Editing a nanobody against ribosomal silencing factor RsfS

Target, RsfS from Eubacteriales: MEESTSKRNLQNATPLELAGAIIGELSKTRADNIKMLHVSDQTIIADYFVICTGTSNTQIRAISNTLEVKMGEMNVYPSHIEGLDEAAWVLLDYGSVIVHIFNSETRRFYNLEKLWADGADIDISKYIVVE

Starting binder, a 122-residue nanobody (VHH): QVQLQESGGGLVQAGGSLRLSCAASGTSSSIRSMGWYRQAPGKEREFVATILGSRIPSYADSVKGRFTISRDNAKNTVYLQMNSLKPEDTAVYYCAVGIIDRDSGNKPVGYWGQGTQVTVSS

In silico complex, binder last:
């Protein structure tokens, strides 16, 4: 992971490039158990779900706010954010990529990974930031 | 306590269409998902479609391209437009609603409707 990635302009990024950048920022903010699911379909407006876990409502809000700031530095802005008040499940709509930040209980309850029957997990190791 | 009012089921010939609706009331808590599951006789209840949050649809592979889910957020009502129906779609369809319950410390809670029968004849 290079230091200059935060200086990139991603306004014309492919969905995969966008998802990778998002995963990188979530990793830097210490979001747990980050997963990327390929969800593209002719009837669905997004290409990927990126799913992760925070350990407290304070951390979940911090992960969400930091992601928004860092992606904004790369000229990428969510069209919609919901769930910040409860911080049990924050949803950020980046168009081709939908980000879901859960606490552990709520992630188990909704179990979005199960809803995608093909279960196609994408290898994200190259996007993860090691400290 | 959330109350769910389902409607729109019935008998239809293969290739036909039905529209299910489900209205949720009785909570000031945020409704974070609304959707549909179904259960055919002798089978486990299975996912059909849901709206994640206020606007993100998700579908089971078996219904993609034939079913369309939508939500009227002002009315807390979810709809399922079912086109090109097949005999295999015959089931009891259940509305499912998930909230983040403020009164329980923002715990996730789910509610099921009583179900509506959809029968697709060949």
């Amino acid at each position: 992971m290079e230091e200059s990635t935060s200086k990139r302009n991603l306004q014309n990024a492919t969905p995969l490039e966008l998802a990778g950048a998002i995963i990188g920022e979530l990793s830097k903010t210490r979001a747990d158990n980050i997963k990327m699911l390929h969800v593209s379909d002719q009837t669905i407006i997004a290409d990927y779900f990126v799913i992760c876990t925070g350990t407290s409502n304070t951390q979940i809000r911090a992960i969400s706010n930091t992601l928004e700031v860092k992606m904004g530095e790369m000229n990428v802005y969510p069209s919609h954010i919901e769930g910040l008040d409860e911080a049990a499940w924050v949803l950020l709509d980046y168009g081709s990529v939908i980000v879901h930040i859960f606490n552990s209980e709520t992630r188990r309850f909704y179990n979005l990974e199960k809803l995608w029957a093909d279960g196609a997990d994408i290898d994200i190791s190259k996007y993860i930031v090691v400290e | 306590q959330v109350q769910l009012q389902e409607s729109g089921g019935g008998l239809v010939q293969a290739g036909g269409s039905l529209r299910l609706s489900c209205a949720a009331s009785g909570t000031s808590s945020s409704i974070r998902s609304m959707g549909w599951y179904r259960q055919a006789p002798g089978k486990e209840r299975e996912f059909v479609a849901t709206i994640l949050g206020s606007r993100i649809p998700s579908y089971a592979d078996s219904v993609k391209g034939r079913f369309t889910i939508s939500r009227d957020n002002a009315k807390n009502t979810v709809y399922l437009q079912m086109n090109s129906l097949k005999p295999e779609d015959t089931a009891v369809y259940y509305c499912a609603v998930g909230i983040i319950d403020r009164d329980s410390g923002n715990k996730p809670v789910g509610y099921w409707g009583q179900g509506t029968q959809v029968t697709v004849s060949s």

The site spanned a sheet carrying target F49, H80, E82, W89, L91, D93 and I98, loops around Q42 and E86, and a helical stretch from E105 to W116. Numbering runs sequentially along each chain, without an antibody scheme. Nothing was measured: the structures were predicted, and every binding outcome was inferred from them. Each variant was made from, and compared with, the best design so far, called the working design.

With R32Q in CDR1 and P57I in CDR2, predicted affinity declined sharply. Binder R32 had lain against target W89 and hydrogen-bonded to its backbone, and the shorter glutamine kept the packing without the bond. I57 only grazed target T43, where proline had made no steady contact. The lost bond may have mattered, but so may the loss of proline's stiffness.

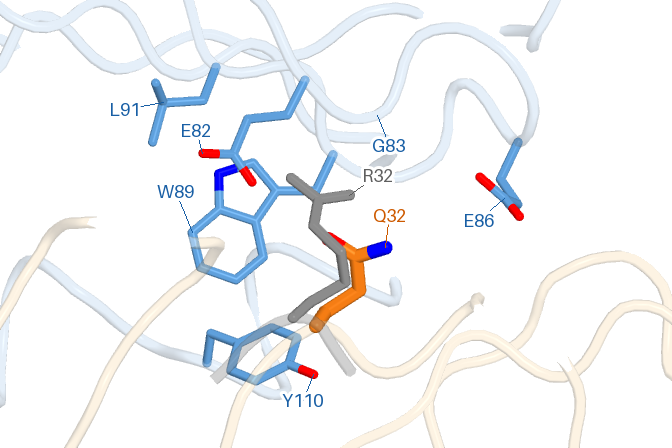
R32Q near target E86 and W89, with the old side chain in gray, the new one in orange and target residues in blue. Here and below, any dashes link polar atoms that lie close in one sampled model; the discussion ignores those that don't recur across predictions.

The S58R variant's predicted binding paralleled that of the working design. In CDR2, serine had touched target W116, while arginine also reached L115 and hydrogen-bonded to its backbone. Binder R55 lost its bond to target H80, perhaps offsetting the gain. The edit was not kept.

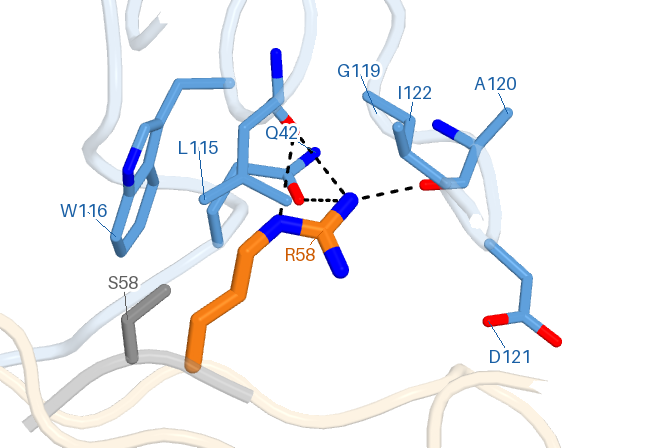
S58R beside target L115 and W116.

Introducing S58D with N106G in CDR3 gave much looser predicted binding. The complex could not be modelled reliably, so the new contacts were unknown. Binder S58 had met target W116, and binder N106 had met target E86. A charge beside a greasy patch or a floppier CDR3 could each have been responsible.

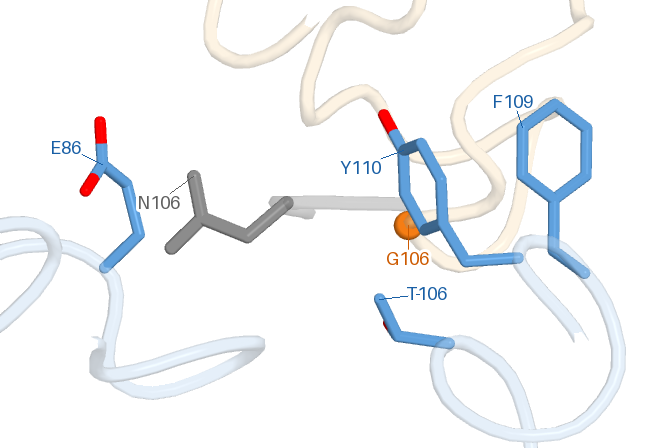
N106G laid onto the earlier design's pose, near target E86 and F109.

As for S33N in CDR1 and I99P in CDR3, the binder was predicted to bind far worse, again without a trustworthy pose. Both original residues had only brushed target Y110, so the contacts explained little. Proline may have distorted the base of CDR3.

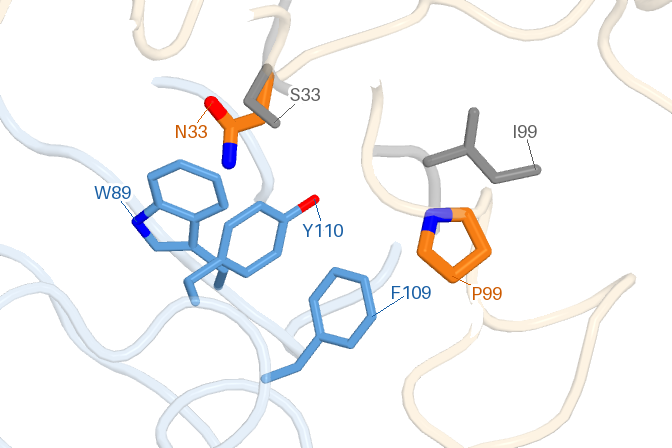
I99P and S33N laid onto the earlier design's pose, near target W89, F109 and Y110.

For L52D and Y59R, both in CDR2, predicted affinity was severely compromised, and no dependable placement emerged. Binder L52 had nestled among target F49, W89 and L112, while Y59 had no steady partner. Burying a carboxylate in that hydrophobic pocket was the likelier problem, though the edits were not separated.

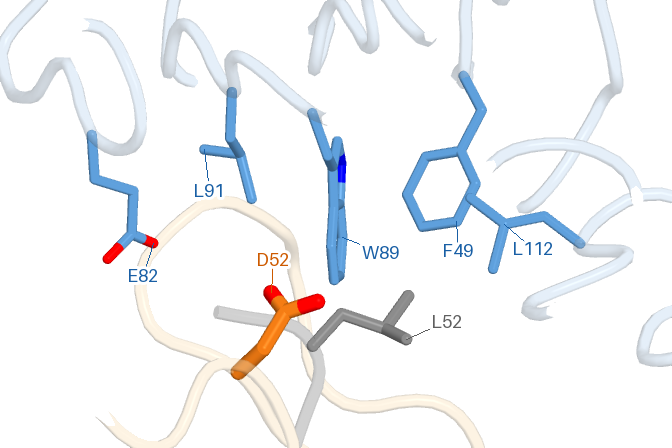
L52D laid onto the earlier design's pose, among target F49, W89 and L112.

With R55Y in CDR2 and R102M in CDR3, predicted affinity improved. Binder R55 had hydrogen-bonded to target H80 and formed a salt bridge with D93. Tyrosine lay across H80, L91 and D93 and hydrogen-bonded to D93, a plausible fit for a partly greasy, partly polar surface. M102 rested against target E86, which R102 had scarcely reached, and binder R32 and N106 gained a salt bridge and a hydrogen bond, respectively, to E86. Either edit could have helped, and both entered the working design.

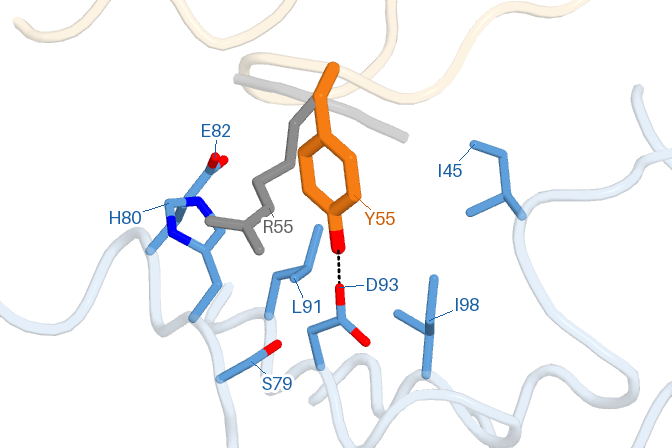
R55Y beside target H80, L91 and D93.

The R32A and S33L variant was predicted to underperform the working design by a wide margin. Alanine touched target W89 and Y110 but gave up arginine's salt bridge to E86 and its bond to the W89 backbone. L33 met Y110, as serine now did. Together with the R32Q variant, this suggested that arginine's polar contacts mattered, although neither variant changed it alone.

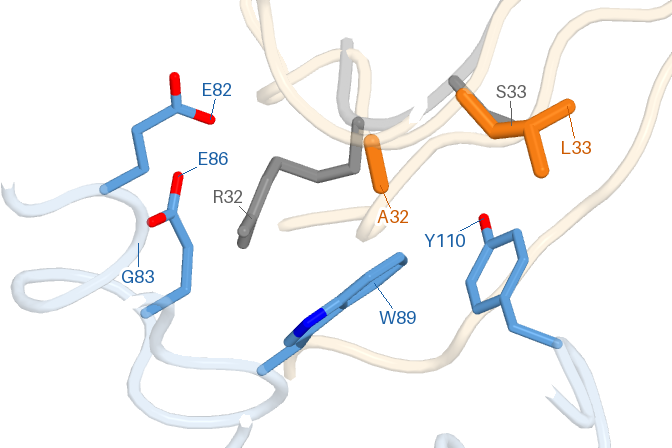
R32A and S33L near target E86, W89 and Y110.

Introducing S54F and Y55L in CDR2 loosened predicted binding greatly. Phenylalanine kept the backbone bond to target E82 and leaned on H80 and E82, but could not replace serine's side-chain bonds to them. Leucine lost tyrosine's bond to D93 and its contact with L91. This polar edge of the sheet was probably left short of hydrogen-bond partners.

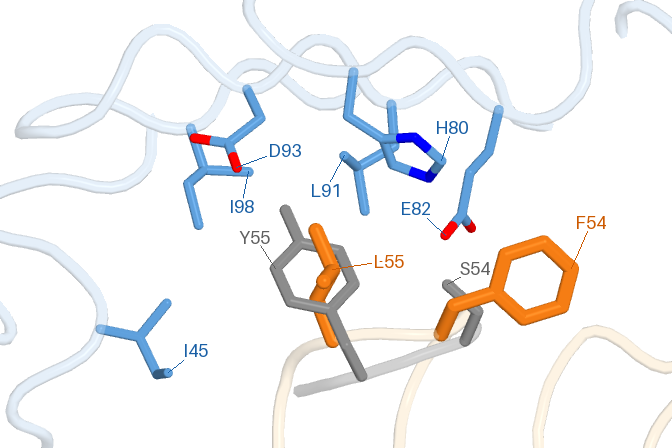
Y55L and S54F near target H80, E82 and D93.

As for S33R and Y55E, the binder ended up with far worse predicted binding, in a different pose. R33 left target Y110 for I44, I45 and A46 and formed a salt bridge with D47, while E55 had no steady contact. Glutamate may have been repelled by target E82 and D93, or arginine may have been too large for the original site.

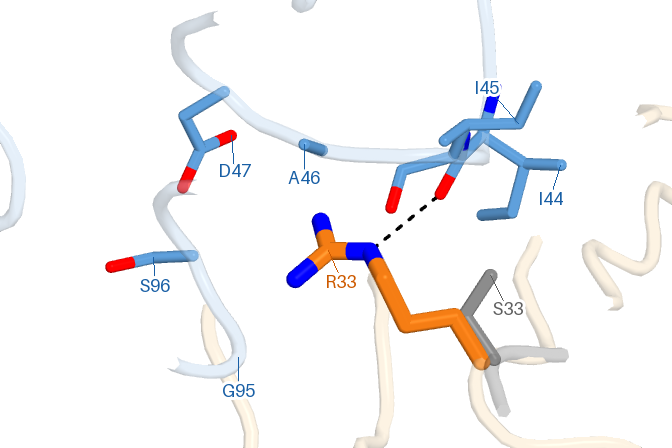
S33R near target I44, I45 and D47, with the old binder laid onto the new pose.

For S30R in CDR1 and G53S in CDR2, predicted affinity was badly compromised, and the binder's position was uncertain. Binder S30 had only skimmed target E86, and G53 had skimmed E82 and W89. Such light contacts did not explain the result, though the loop may have needed glycine's small size or backbone freedom.

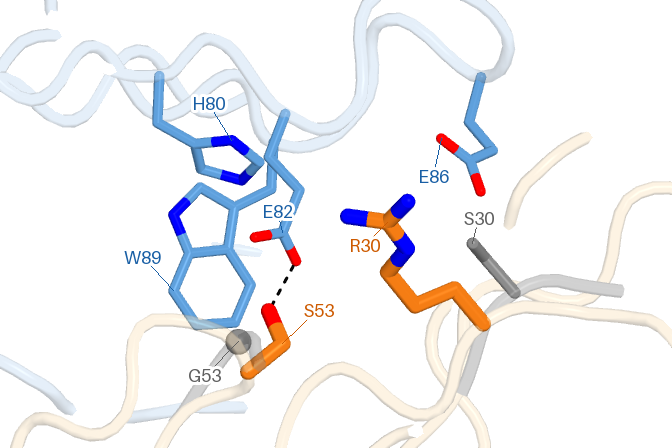
S30R and G53S near target E82, E86 and W89.

With M102F and N106T in CDR3, predicted affinity fell steeply. Phenylalanine touched target E86 as methionine had. Threonine lost asparagine's hydrogen bond to the E86 backbone and made only glancing contacts. That loss was a plausible cause, although the bulkier ring could not be excluded.

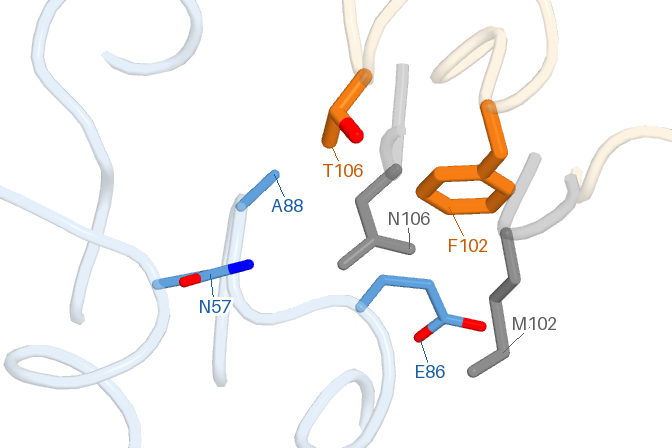
N106T and M102F near target E86 and A88.

The S58L variant was predicted to outperform the working design. Where serine had reached only target W116, leucine contacted Q42, F49, L115 and W116, and binder P57 gained a backbone bond to target T43. This single edit suggested that the patch rewarded a compact hydrophobic side chain, since arginine had also reached L115 without a net benefit. It was carried forward.

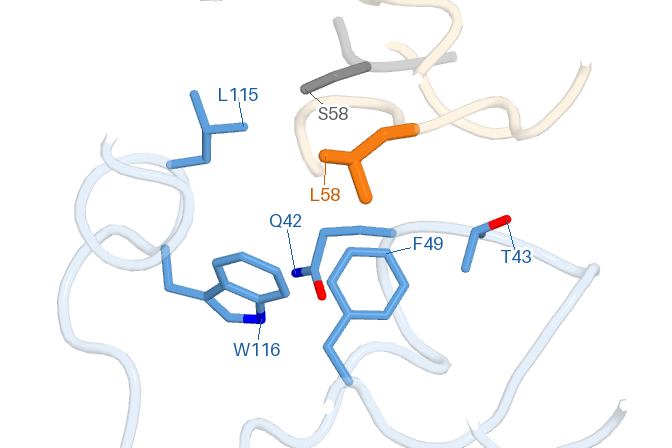
S58L among target Q42, F49, L115 and W116.

Introducing S54R with P108L in CDR3 left predicted binding steady. Arginine kept the backbone bond to target E82 but traded serine's side-chain bond for packing. L108 retained proline's contacts with target T106 and F109 and exchanged E105 for Y110, while binder K107 lost its salt bridge to E105. Gains and losses may have cancelled, and neither edit was kept.

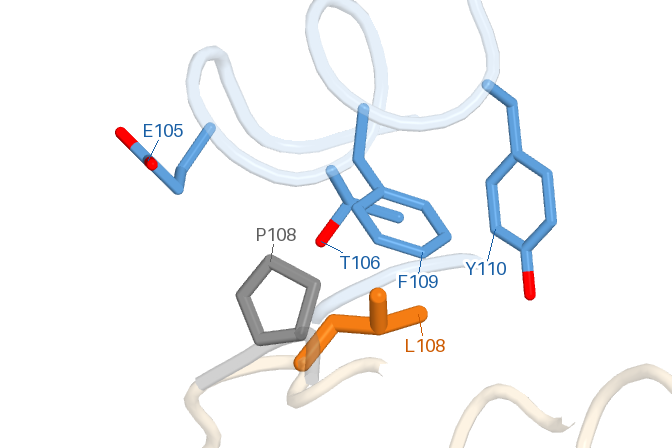
P108L beside target E105, T106, F109 and Y110.

As for P57W, the binder was predicted to bind worse. Tryptophan kept the backbone bond to target T43 and the contact with I45, and added I44. However, binder Y59 lost its backbone pairing with target Q42, and binder K64 its bond to the S40 backbone. The large ring, or the loss of proline's rigidity, probably disturbed the fit along this loop.

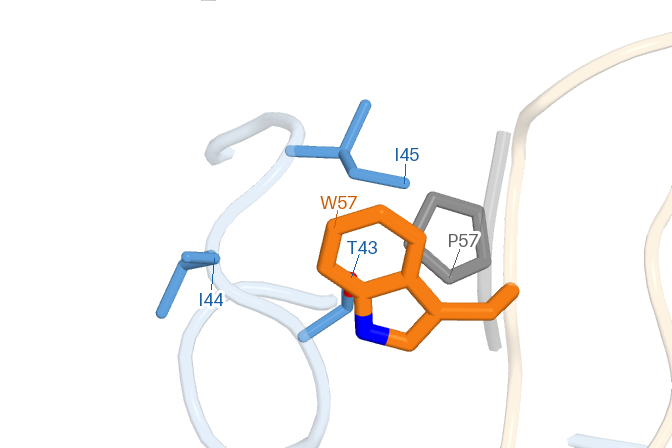
P57W beside target T43, I44 and I45.

For Y55K and Y59D, predicted affinity was essentially unaltered. Lysine stayed against target H80 and replaced tyrosine's hydrogen bond to D93 with a salt bridge. D59 preserved the pairing with target Q42, which used only backbone atoms. Both swaps apparently kept the interactions that counted, but neither was adopted.

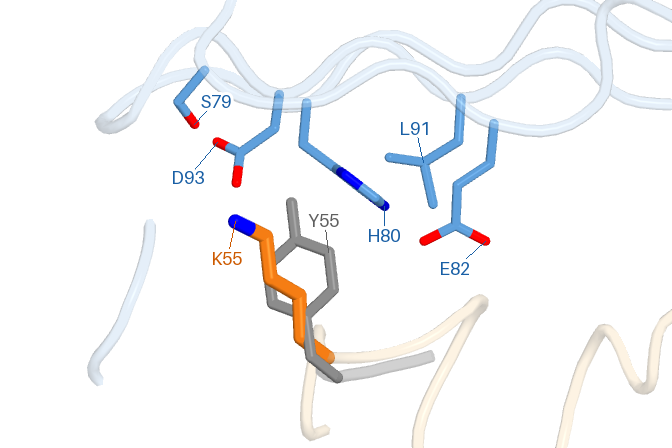
Y55K near target H80 and D93.

With I56L in CDR2 and P108I, predicted affinity rose. Binder I56 had touched target L91 and I98, whereas leucine met I45, F49 and I98. I108 kept proline's contacts with target E105, T106 and F109 and added Y110, which binder S33 and L52 also engaged, although the K107 salt bridge was lost. Better hydrophobic fit at either position could explain the gain, and both edits were kept.

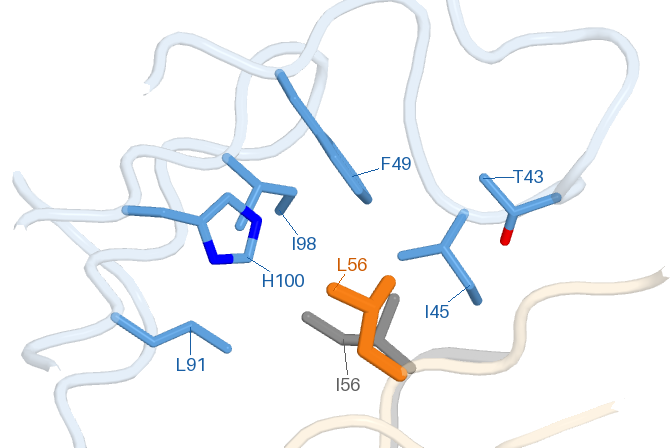
I56L among target I45, F49, L91 and I98.

The S54T variant's predicted binding roughly matched that of the working design. Threonine preserved serine's backbone and side-chain bonds to target E82 and added some packing there. The extra methyl group seemed to offer no net advantage, so serine stayed.

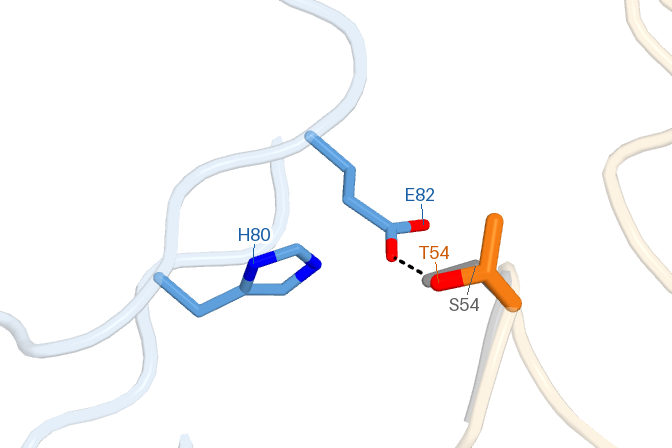
S54T beside target H80 and E82.

The best design overall carried R55Y, I56L, S58L, R102M and P108I. It was predicted to bind far better than the start, with a confidently modelled interface.

Final binder: QVQLQESGGGLVQAGGSLRLSCAASGTSSSIRSMGWYRQAPGKEREFVATILGSYLPLYADSVKGRFTISRDNAKNTVYLQMNSLKPEDTAVYYCAVGIIDMDSGNKIVGYWGQGTQVTVSS

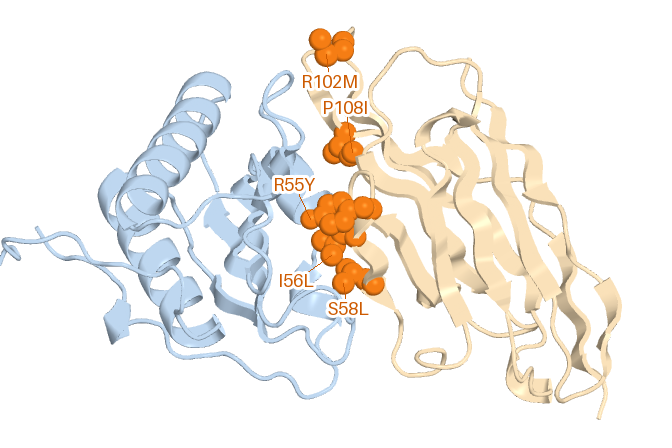
The final complex, with the target in pale blue, the binder in pale orange and side chains that differ from the start as orange spheres.

The predictions favored a hydrophobic CDR2 core, with leucines at binder positions 52, 56 and 58 gathered around target F49, and isoleucine at 108 against target F109 and Y110. Only L58 showed its benefit in isolation. Around this core, they favored polar partners: binder R32 for target E86 and the W89 backbone, binder N106 for the E86 backbone with M102 alongside, serine or threonine at 54 for target E82, and tyrosine or lysine at 55 for target D93. Binder P57 and position 59 held the target's Q42 and T43 through backbone bonds, and 59 tolerated a very different side chain.

The predictions disfavored tryptophan at binder position 57. On the weaker evidence of paired edits, they also argued against acidic residues at 52, 55 or 58, removing the hydrogen-bonding groups at 54 and 55 together, replacing R32 or N106, enlarging S33 or G53, and placing proline at 99.